Researcher: The target is an ant protein containing a replication protein A OB domain. Its site combines a helical patch, a face of strands and nearby loops.

Target sequence: MDGHKNKMEQLDEMEILTPNEILLKKEMEQLDGMEILTSNEILDNIKVYDSTVEVVGFVDGIEASKYVGEKQQYKVFKFYINNGQGRRVQVIAWNDDIEPVEPHVKLNHIIHLDGVQARIPKVARFNNGNVPYELQIQTNSTYCNLGKYNSEQLIDVEPQLVEFCDVMNTST

Starting minibinder: NGWAGLSPAEKRRVMLERKRRLFALQMKLSLRRVFGSSSGAEKEQNTRFFYKLKANFEETERQLAQ

Predicted complex (target, then binder):
Amino acid sequence: MDGHKNKMEQLDEMEILTPNEILLKKEMEQLDGMEILTSNEILDNIKVYDSTVEVVGFVDGIEASKYVGEKQQYKVFKFYINNGQGRRVQVIAWNDDIEPVEPHVKLNHIIHLDGVQARIPKVARFNNGNVPYELQIQTNSTYCNLGKYNSEQLIDVEPQLVEFCDVMNTST
Amino acid sequence: NGWAGLSPAEKRRVMLERKRRLFALQMKLSLRRVFGSSSGAEKEQNTRFFYKLKANFEETERQLAQ
């Protein structure tokens, strides 16, 4: 769709573009079809027990990690990602999977999760998301903080780290 | 956990594919900052950052071709 009055269309309508702006406009056009936050359609079609799930959303809630179980032998960390279109997904990490992910989970930041597993919540009333599944961080999962979420289309997403996030979780 | 059943080559490919996707997302976010910049200096800084991301994306693509 040609996105009436969107930023890319406005730049096309400007009469004067420097050579660098022309090149950057072409780059924007090549990326135009890419969604940043995961759509409702994709979230609603995630299959339970798929362990290759990729999602992008902003963090709208964090529950500090805590010990649970009869002997307090399990540690659990929960956070929630929102796709800005009405879906909220509960994400859970257990035990040794908590420490690597926790520093990247910041309120109102966009997070990219990949290689996570969709699971049925053990008890439905403890699912504080609004989809019928939750996502579990796995040892091979990747996660990257993409900067602050801003619901306005052209406004300030803080720069992500220059390198990339592969240092975060693949060495194990 | 399906990861443990992957060969080293398959694991490398999965990780490179994740990197490629992630750099593409960061490139799109970075371009929004370039076109949303309020000063020439800010725009220039954000443009340099975009090209750094693009270089990483292209390197990831070269690695996938191996």

Modeller: Every structure and binding outcome here is a computed prediction, not a measurement. Each step is compared with the baseline, the best design so far.

Researcher: Binder Phe49, in the second helix, rests against target Pro159. Is F49N harmful or helpful?

Modeller: Neither, the prediction suggests. Asn49 has no steady partner, so the Pro159 contact seems dispensable. The baseline stays.

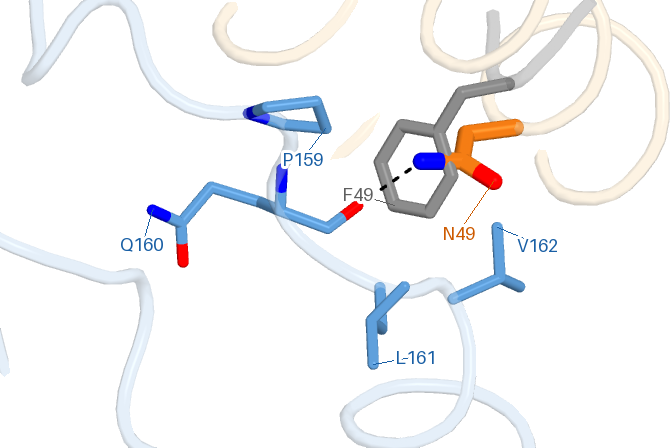
F49N near target Pro159 and Leu161, with the old side chain gray, the new one orange and target residues blue. In every panel, a dashed line is a polar contact in that particular model; only those that persist from model to model count as bonds in the text.

Researcher: Binder Trp3, in a loop, touches target Asn140, and first-helix Leu22 meets target His112 and Cys144. Is W3T with L22R likely to hurt the interaction?

Modeller: Yes, it is predicted to hurt, so neither is kept. Thr3 grazes target Thr52, Arg22 retains only His112, and the binder shifts. A charge may suit Leu22's spot poorly, though either mutation could be responsible.

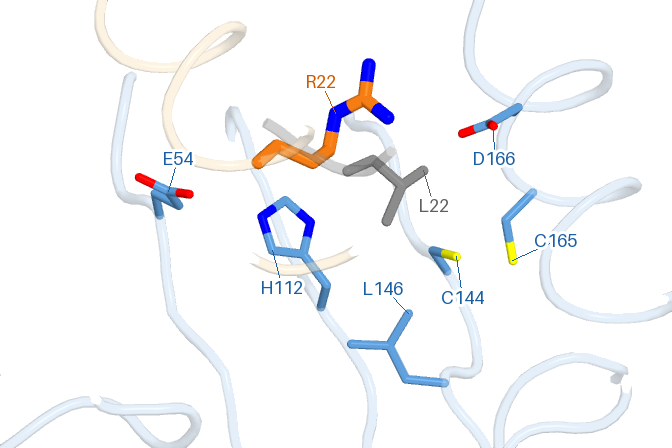
L22R near target His112 and Cys144.

Researcher: Besides Trp3 on target Asn140, the binder has first-helix Phe23 brushing target Val162. Is W3D with F23P likely to gain or lose affinity?

Modeller: Likely neither; predicted affinity holds, as does the baseline. Neither new residue makes steady contact. Binder Arg18 trades target Asp114 and Asn140 for Thr52 and Glu54, which may compensate, although proline usually strains a helix.

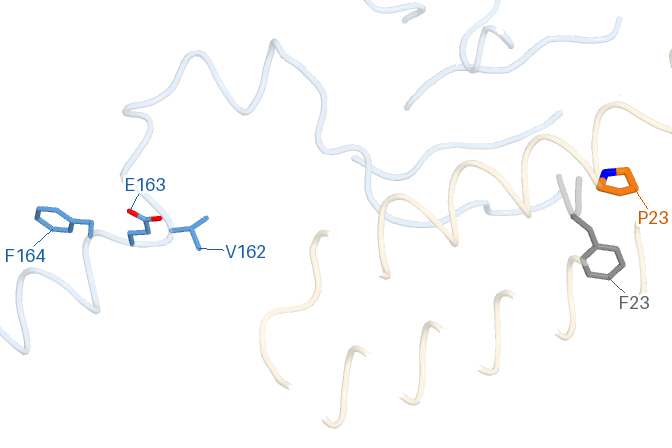
F23P near target Val162 and Phe164.

Researcher: In the binder's first helix, Arg18 touches target Asp114 and hydrogen-bonds to Asn140's backbone, while Ala24 grazes target Leu31 and Met34. Second-helix Phe50 meets target Leu24 and Glu27. What would you anticipate from R18A, A24M and F50W?

Modeller: A steep decline in predicted binding, so all are dropped. The binder cannot be placed reliably. Losing arginine's hydrogen bond is one possible cause, but it is not isolated.

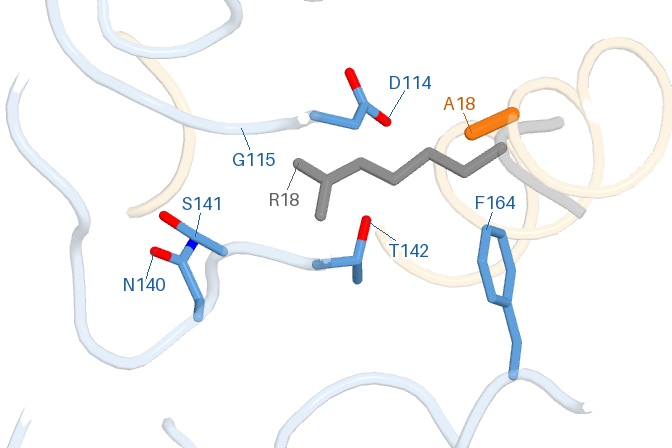
R18A near target Asp114 and Asn140.

Researcher: On the binder's first helix, Leu29 contacts target Ile36, Leu146 and Val157, and Leu31 contacts target Leu24, Glu27 and Met28. Second-helix Leu53 has no steady partner. Are L29Y, L31K and L53V together harmful or helpful?

Modeller: Apparently neither, as modelled, and the baseline stands. Tyr29 keeps Ile36 and Leu146, Lys31 meets target Leu31, and Val53 stays free. The ring and lysine's long stem may preserve enough nonpolar contact.

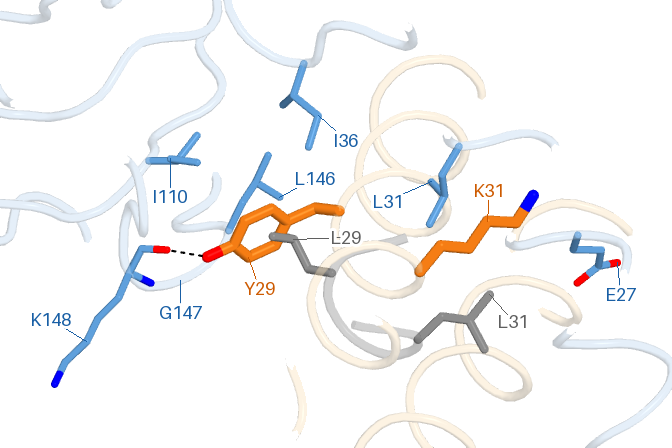
L29Y and L31K near target Leu31, Ile36 and Leu146.

Researcher: Binder Ala24 hardly reaches target Leu31 and Met34. Is A24F likely to hurt?

Modeller: No, it is predicted to help, and it enters the baseline. Phe24 lies against both residues, probably filling hydrophobic space that a methyl group could not. That seems to outweigh binder Lys28 losing its hydrogen bond to target Asp32.

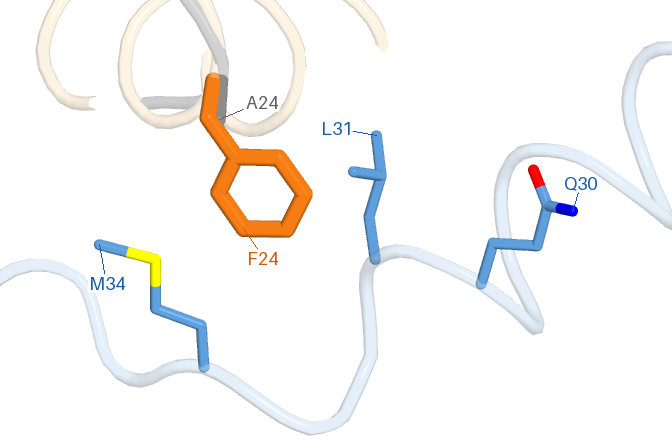
A24F near target Leu31 and Met34.

Researcher: Binder Arg18 holds target Asp114 and Asn140, and binder Phe49 now touches target Pro159 and Leu161. Would R18H with F49Y gain or lose affinity?

Modeller: It is expected to lose a great deal, and is discarded. No dependable pose emerges. Histidine's shorter reach and usually neutral ring may be to blame, though Tyr49 could contribute.

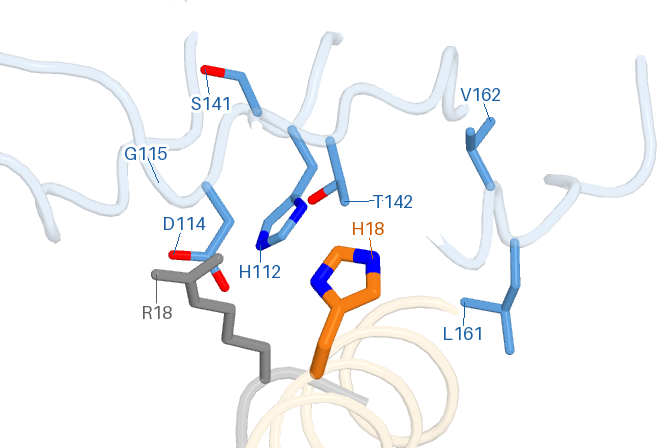
R18H near target Asp114 and Thr142.

Researcher: Binder Phe35, late in the first helix, covers target Leu24 and Met28. Its loop neighbour Ser37 has no steady partner, and Phe49 meets target Pro159 and Leu161. What would you anticipate from F35G, S37T and F49N?

Modeller: A predicted improvement, so all three carry forward. Gly35 grazes target Lys7, Thr37 stays free, and Asn49 skims target Gln160 to Val162. The benefit may come from a shifted pose, in which binder Arg33 hydrogen-bonds to the backbones of target Leu146 and Lys148.

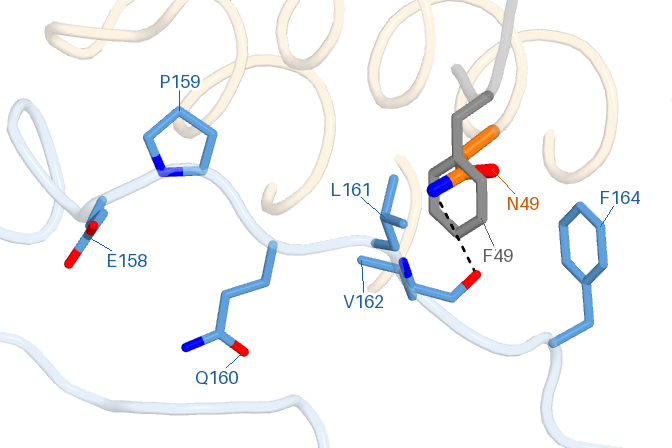
F49N near target Gln160, Leu161 and Val162.

Researcher: Binder Gly2 sits free in a loop. First-helix Gln26 touches target Leu146 and hydrogen-bonds to Glu163's backbone, while binder Leu29 meets target Ile36, Leu146 and Leu154. Are G2N, Q26S and L29F harmful or helpful?

Modeller: Very harmful together, by prediction, and none is kept. Asn2 stays free, Ser26 scarcely reaches Leu146, and Phe29 meets target Ile36, Ile110 and Leu146. Binder Arg33 loses both backbone bonds, perhaps because the altered side-chain sizes move the helix.

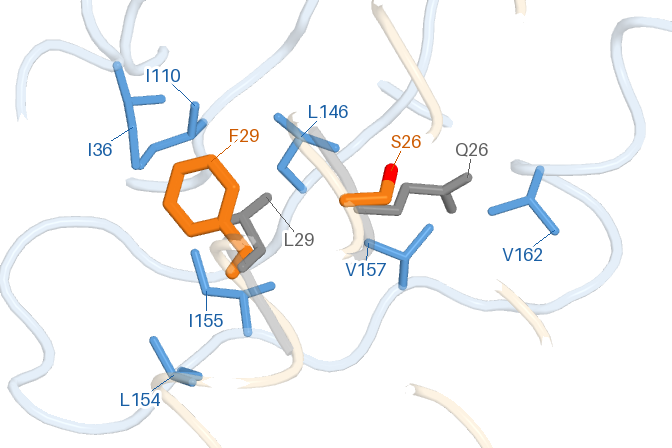
L29F and Q26S near target Ile36, Ile110 and Leu146.

Researcher: Binder Leu25, in the first helix, sits against target Met34, Ile36 and His112. Is L25Y likely to hurt?

Modeller: No, the modelled interaction stays about the same, so Leu25 remains. Tyr25 exchanges Met34 for target Val56, and binder Arg21 gains a salt bridge to target Asp114. The ring seems to fit without net benefit.

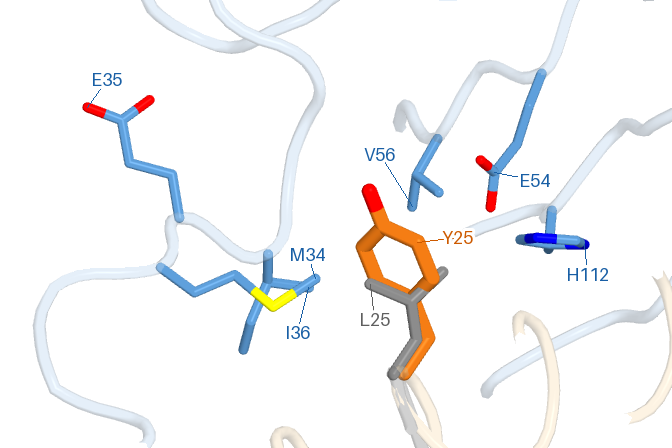
L25Y near target Ile36, Val56 and His112.

Researcher: Binder Trp3 rests on target Asn140, and second-helix Gln45 brushes target Leu161. Would W3D with Q45Y gain or lose affinity?

Modeller: It is predicted to lose heavily, so the baseline stays. Tyr45 settles on Leu161, but Asp3 has no partner, binder Met15 leaves target Thr142, and binder Arg18 loses its Asn140 bond. Trp3 may steady this end, although W3D was tolerated alongside F23P.

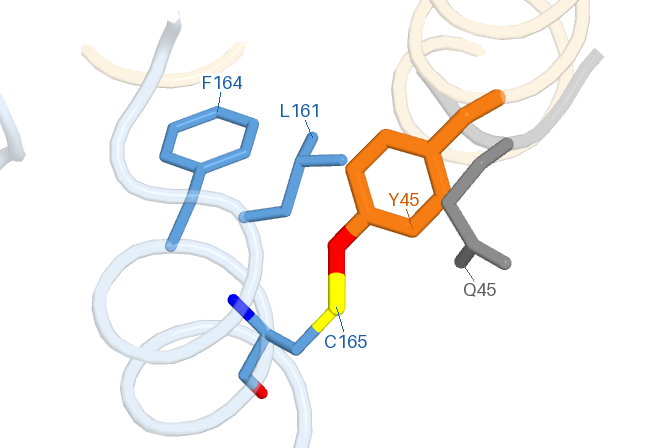
Q45Y near target Leu161 and Phe164.

Researcher: Binder Trp3 touches target Asn140, first-helix Lys11 grazes target Thr172, and binder Asn49 skims target Gln160 to Val162. What would you anticipate from W3D, K11R and N49Q?

Modeller: A sharp predicted decline, and none carries forward. Without a trustworthy pose, contacts cannot explain it.

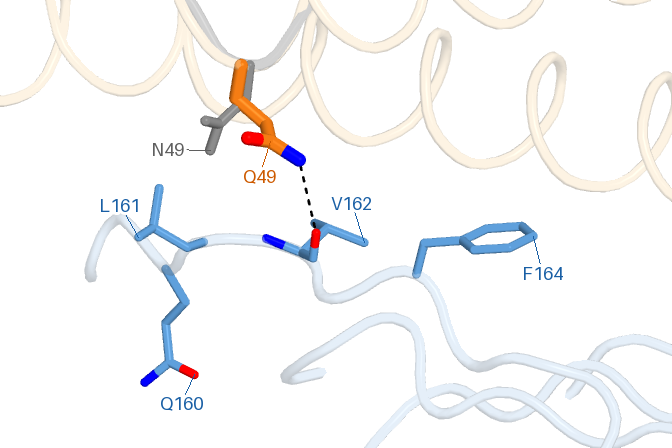
N49Q near target Gln160, Leu161 and Val162.

Researcher: Along the binder's first helix, Met15 touches target Thr142, Arg18 engages target Asp114, Asn140 and Thr142, and Arg33 bonds to target Leu146 and Lys148. Are M15N, R18E and R33S harmful or helpful?

Modeller: Severely harmful in the prediction, so they are dropped. The binder sits differently: Asn15 grazes target Met14 to Ile16, Glu18 meets target Leu17 and pairs with Lys25, and Ser33 is free. Repulsion between Glu18 and target Asp114 may disfavor the original placement.

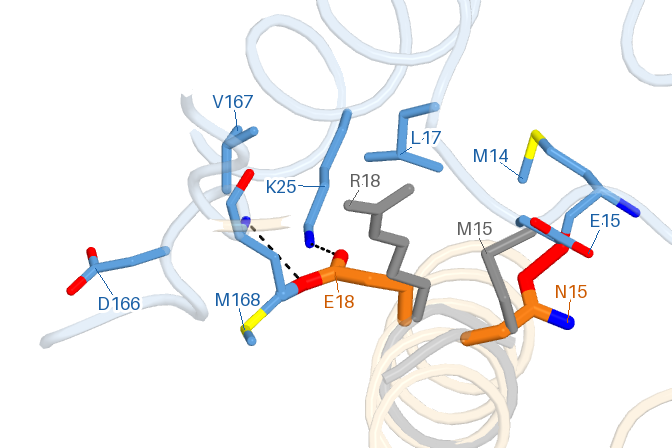
R18E and M15N near target Met14, Leu17 and Lys25, with the old binder laid onto the new pose.

Researcher: Binder Gly35 grazes target Lys7, and binder Leu53 now contacts target Phe164. Is G35F with L53A likely to hurt?

Modeller: No, it is expected to help, and both join the baseline. Phe35 covers target Leu24, Lys25 and Met28, binder Tyr51 regains Leu24, and Ala53 is free. Burying that helical patch plausibly helps, though L53A may share the credit.

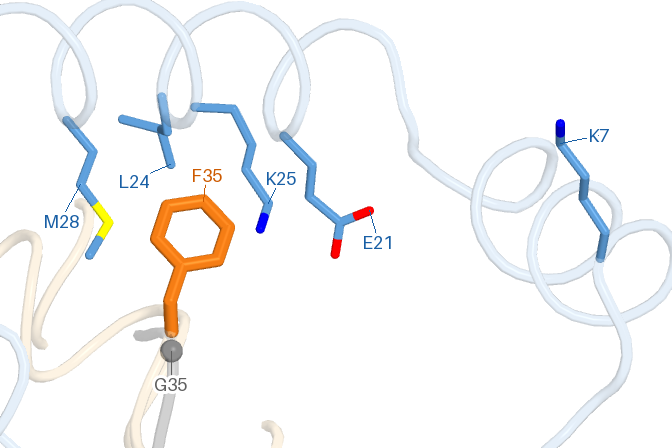
G35F near target Leu24, Lys25 and Met28.

Researcher: Binder Trp3 and Phe24 touch target Asn140 and Leu31 respectively. First-helix Arg32 meets target Ile36 and forms a salt bridge with Asp32. Would W3D, F24Q and R32I gain or lose affinity?

Modeller: They are predicted to lose affinity, and are set aside. Asp3 is free, Gln24 touches target Leu31 and Met34, and Ile32 meets target Gln153 and Leu154. Losing two rings and that salt bridge could each matter.

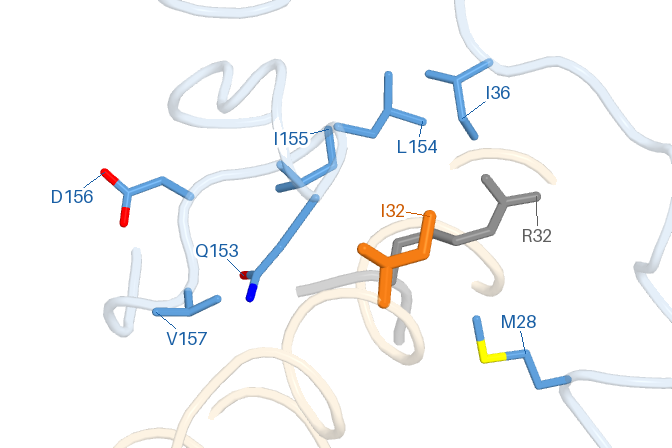
R32I near target Ile36, Gln153 and Leu154.

Researcher: Binder Tyr51, in the second helix, leans on target Leu24. What would you anticipate from Y51W?

Modeller: Essentially no predicted change, so Tyr51 stays. Trp51 also reaches target Leu23, but tyrosine may already cover the useful surface.

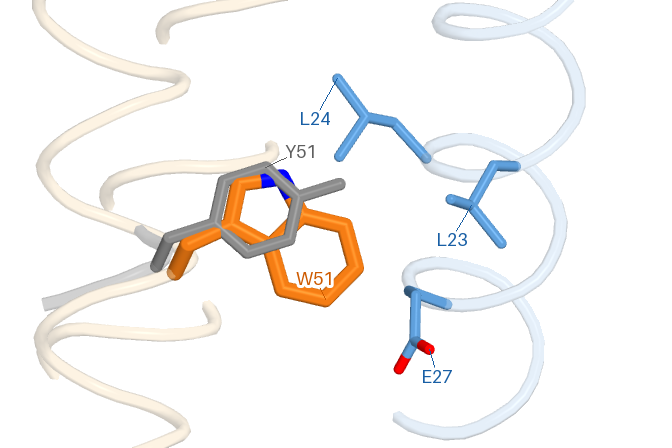
Y51W near target Leu23 and Leu24.

Researcher: Binder Arg18 touches target Asp114 and Thr142 and bonds to Asn140's backbone and side chain. On the same helix, Arg20 is free and Phe24 meets target Leu31. Are R18P, R20L and F24W harmful or helpful?

Modeller: Strongly harmful, as computed, and none is kept. Pro18 touches target Glu54 and Asp114, Leu20 is free, and Trp24 meets target Leu31 and Met34. Binder Trp3 and Met15 lose their partners. Proline cannot replace arginine's hydrogen bonds and may distort the helix.

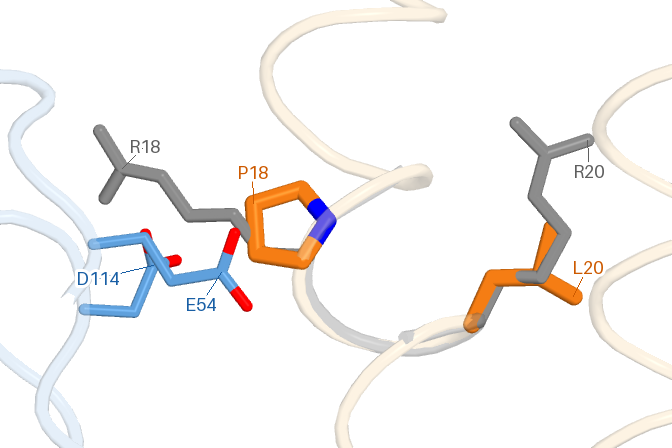
R18P and R20L with target Glu54 and Asp114, the old binder laid onto the new pose.

Researcher: Which design is best overall?

Modeller: The one carrying A24F, S37T, F49N and L53A, with Phe35 restored. Its predicted binding is far better than the start's, and its interface is confidently modelled.

Its sequence: NGWAGLSPAEKRRVMLERKRRLFFLQMKLSLRRVFGTSSGAEKEQNTRNFYKAKANFEETERQLAQ

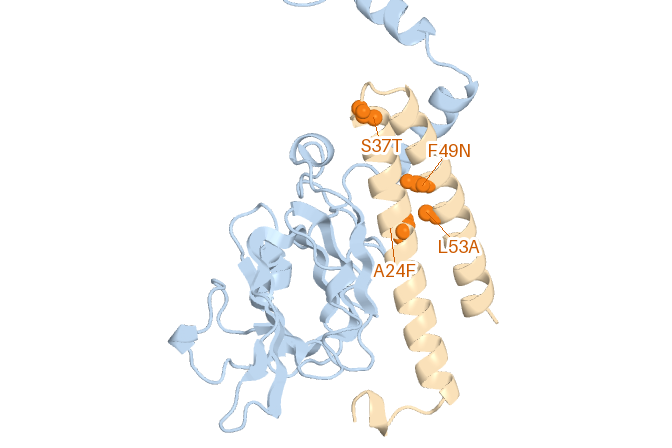
The final complex, with the target pale blue, the binder pale orange and side chains differing from the start as orange spheres.

Researcher: What does this target want from a binder?

Modeller: The predictions favor a helix with a hydrophobic face flanked by arginines. Binder Phe24, against target Leu31, is the one gain isolated by a single mutation. Binder Leu22, Leu25 and Leu29 cover the strands around target His112 and Leu146, while binder Phe35, Phe50 and Tyr51 surround target Leu24.

For polar contacts, they favor binder Arg18 by target Asp114 and Asn140, with binder Arg21 and Arg32 pairing with target Glu54 and Asp32, and binder Arg33 reaching the target backbone. Position 49 needs no ring, and larger rings at 25 or 51 add little. They disfavor replacing Arg18 and, less consistently, Trp3, though both warnings rest on combined mutations.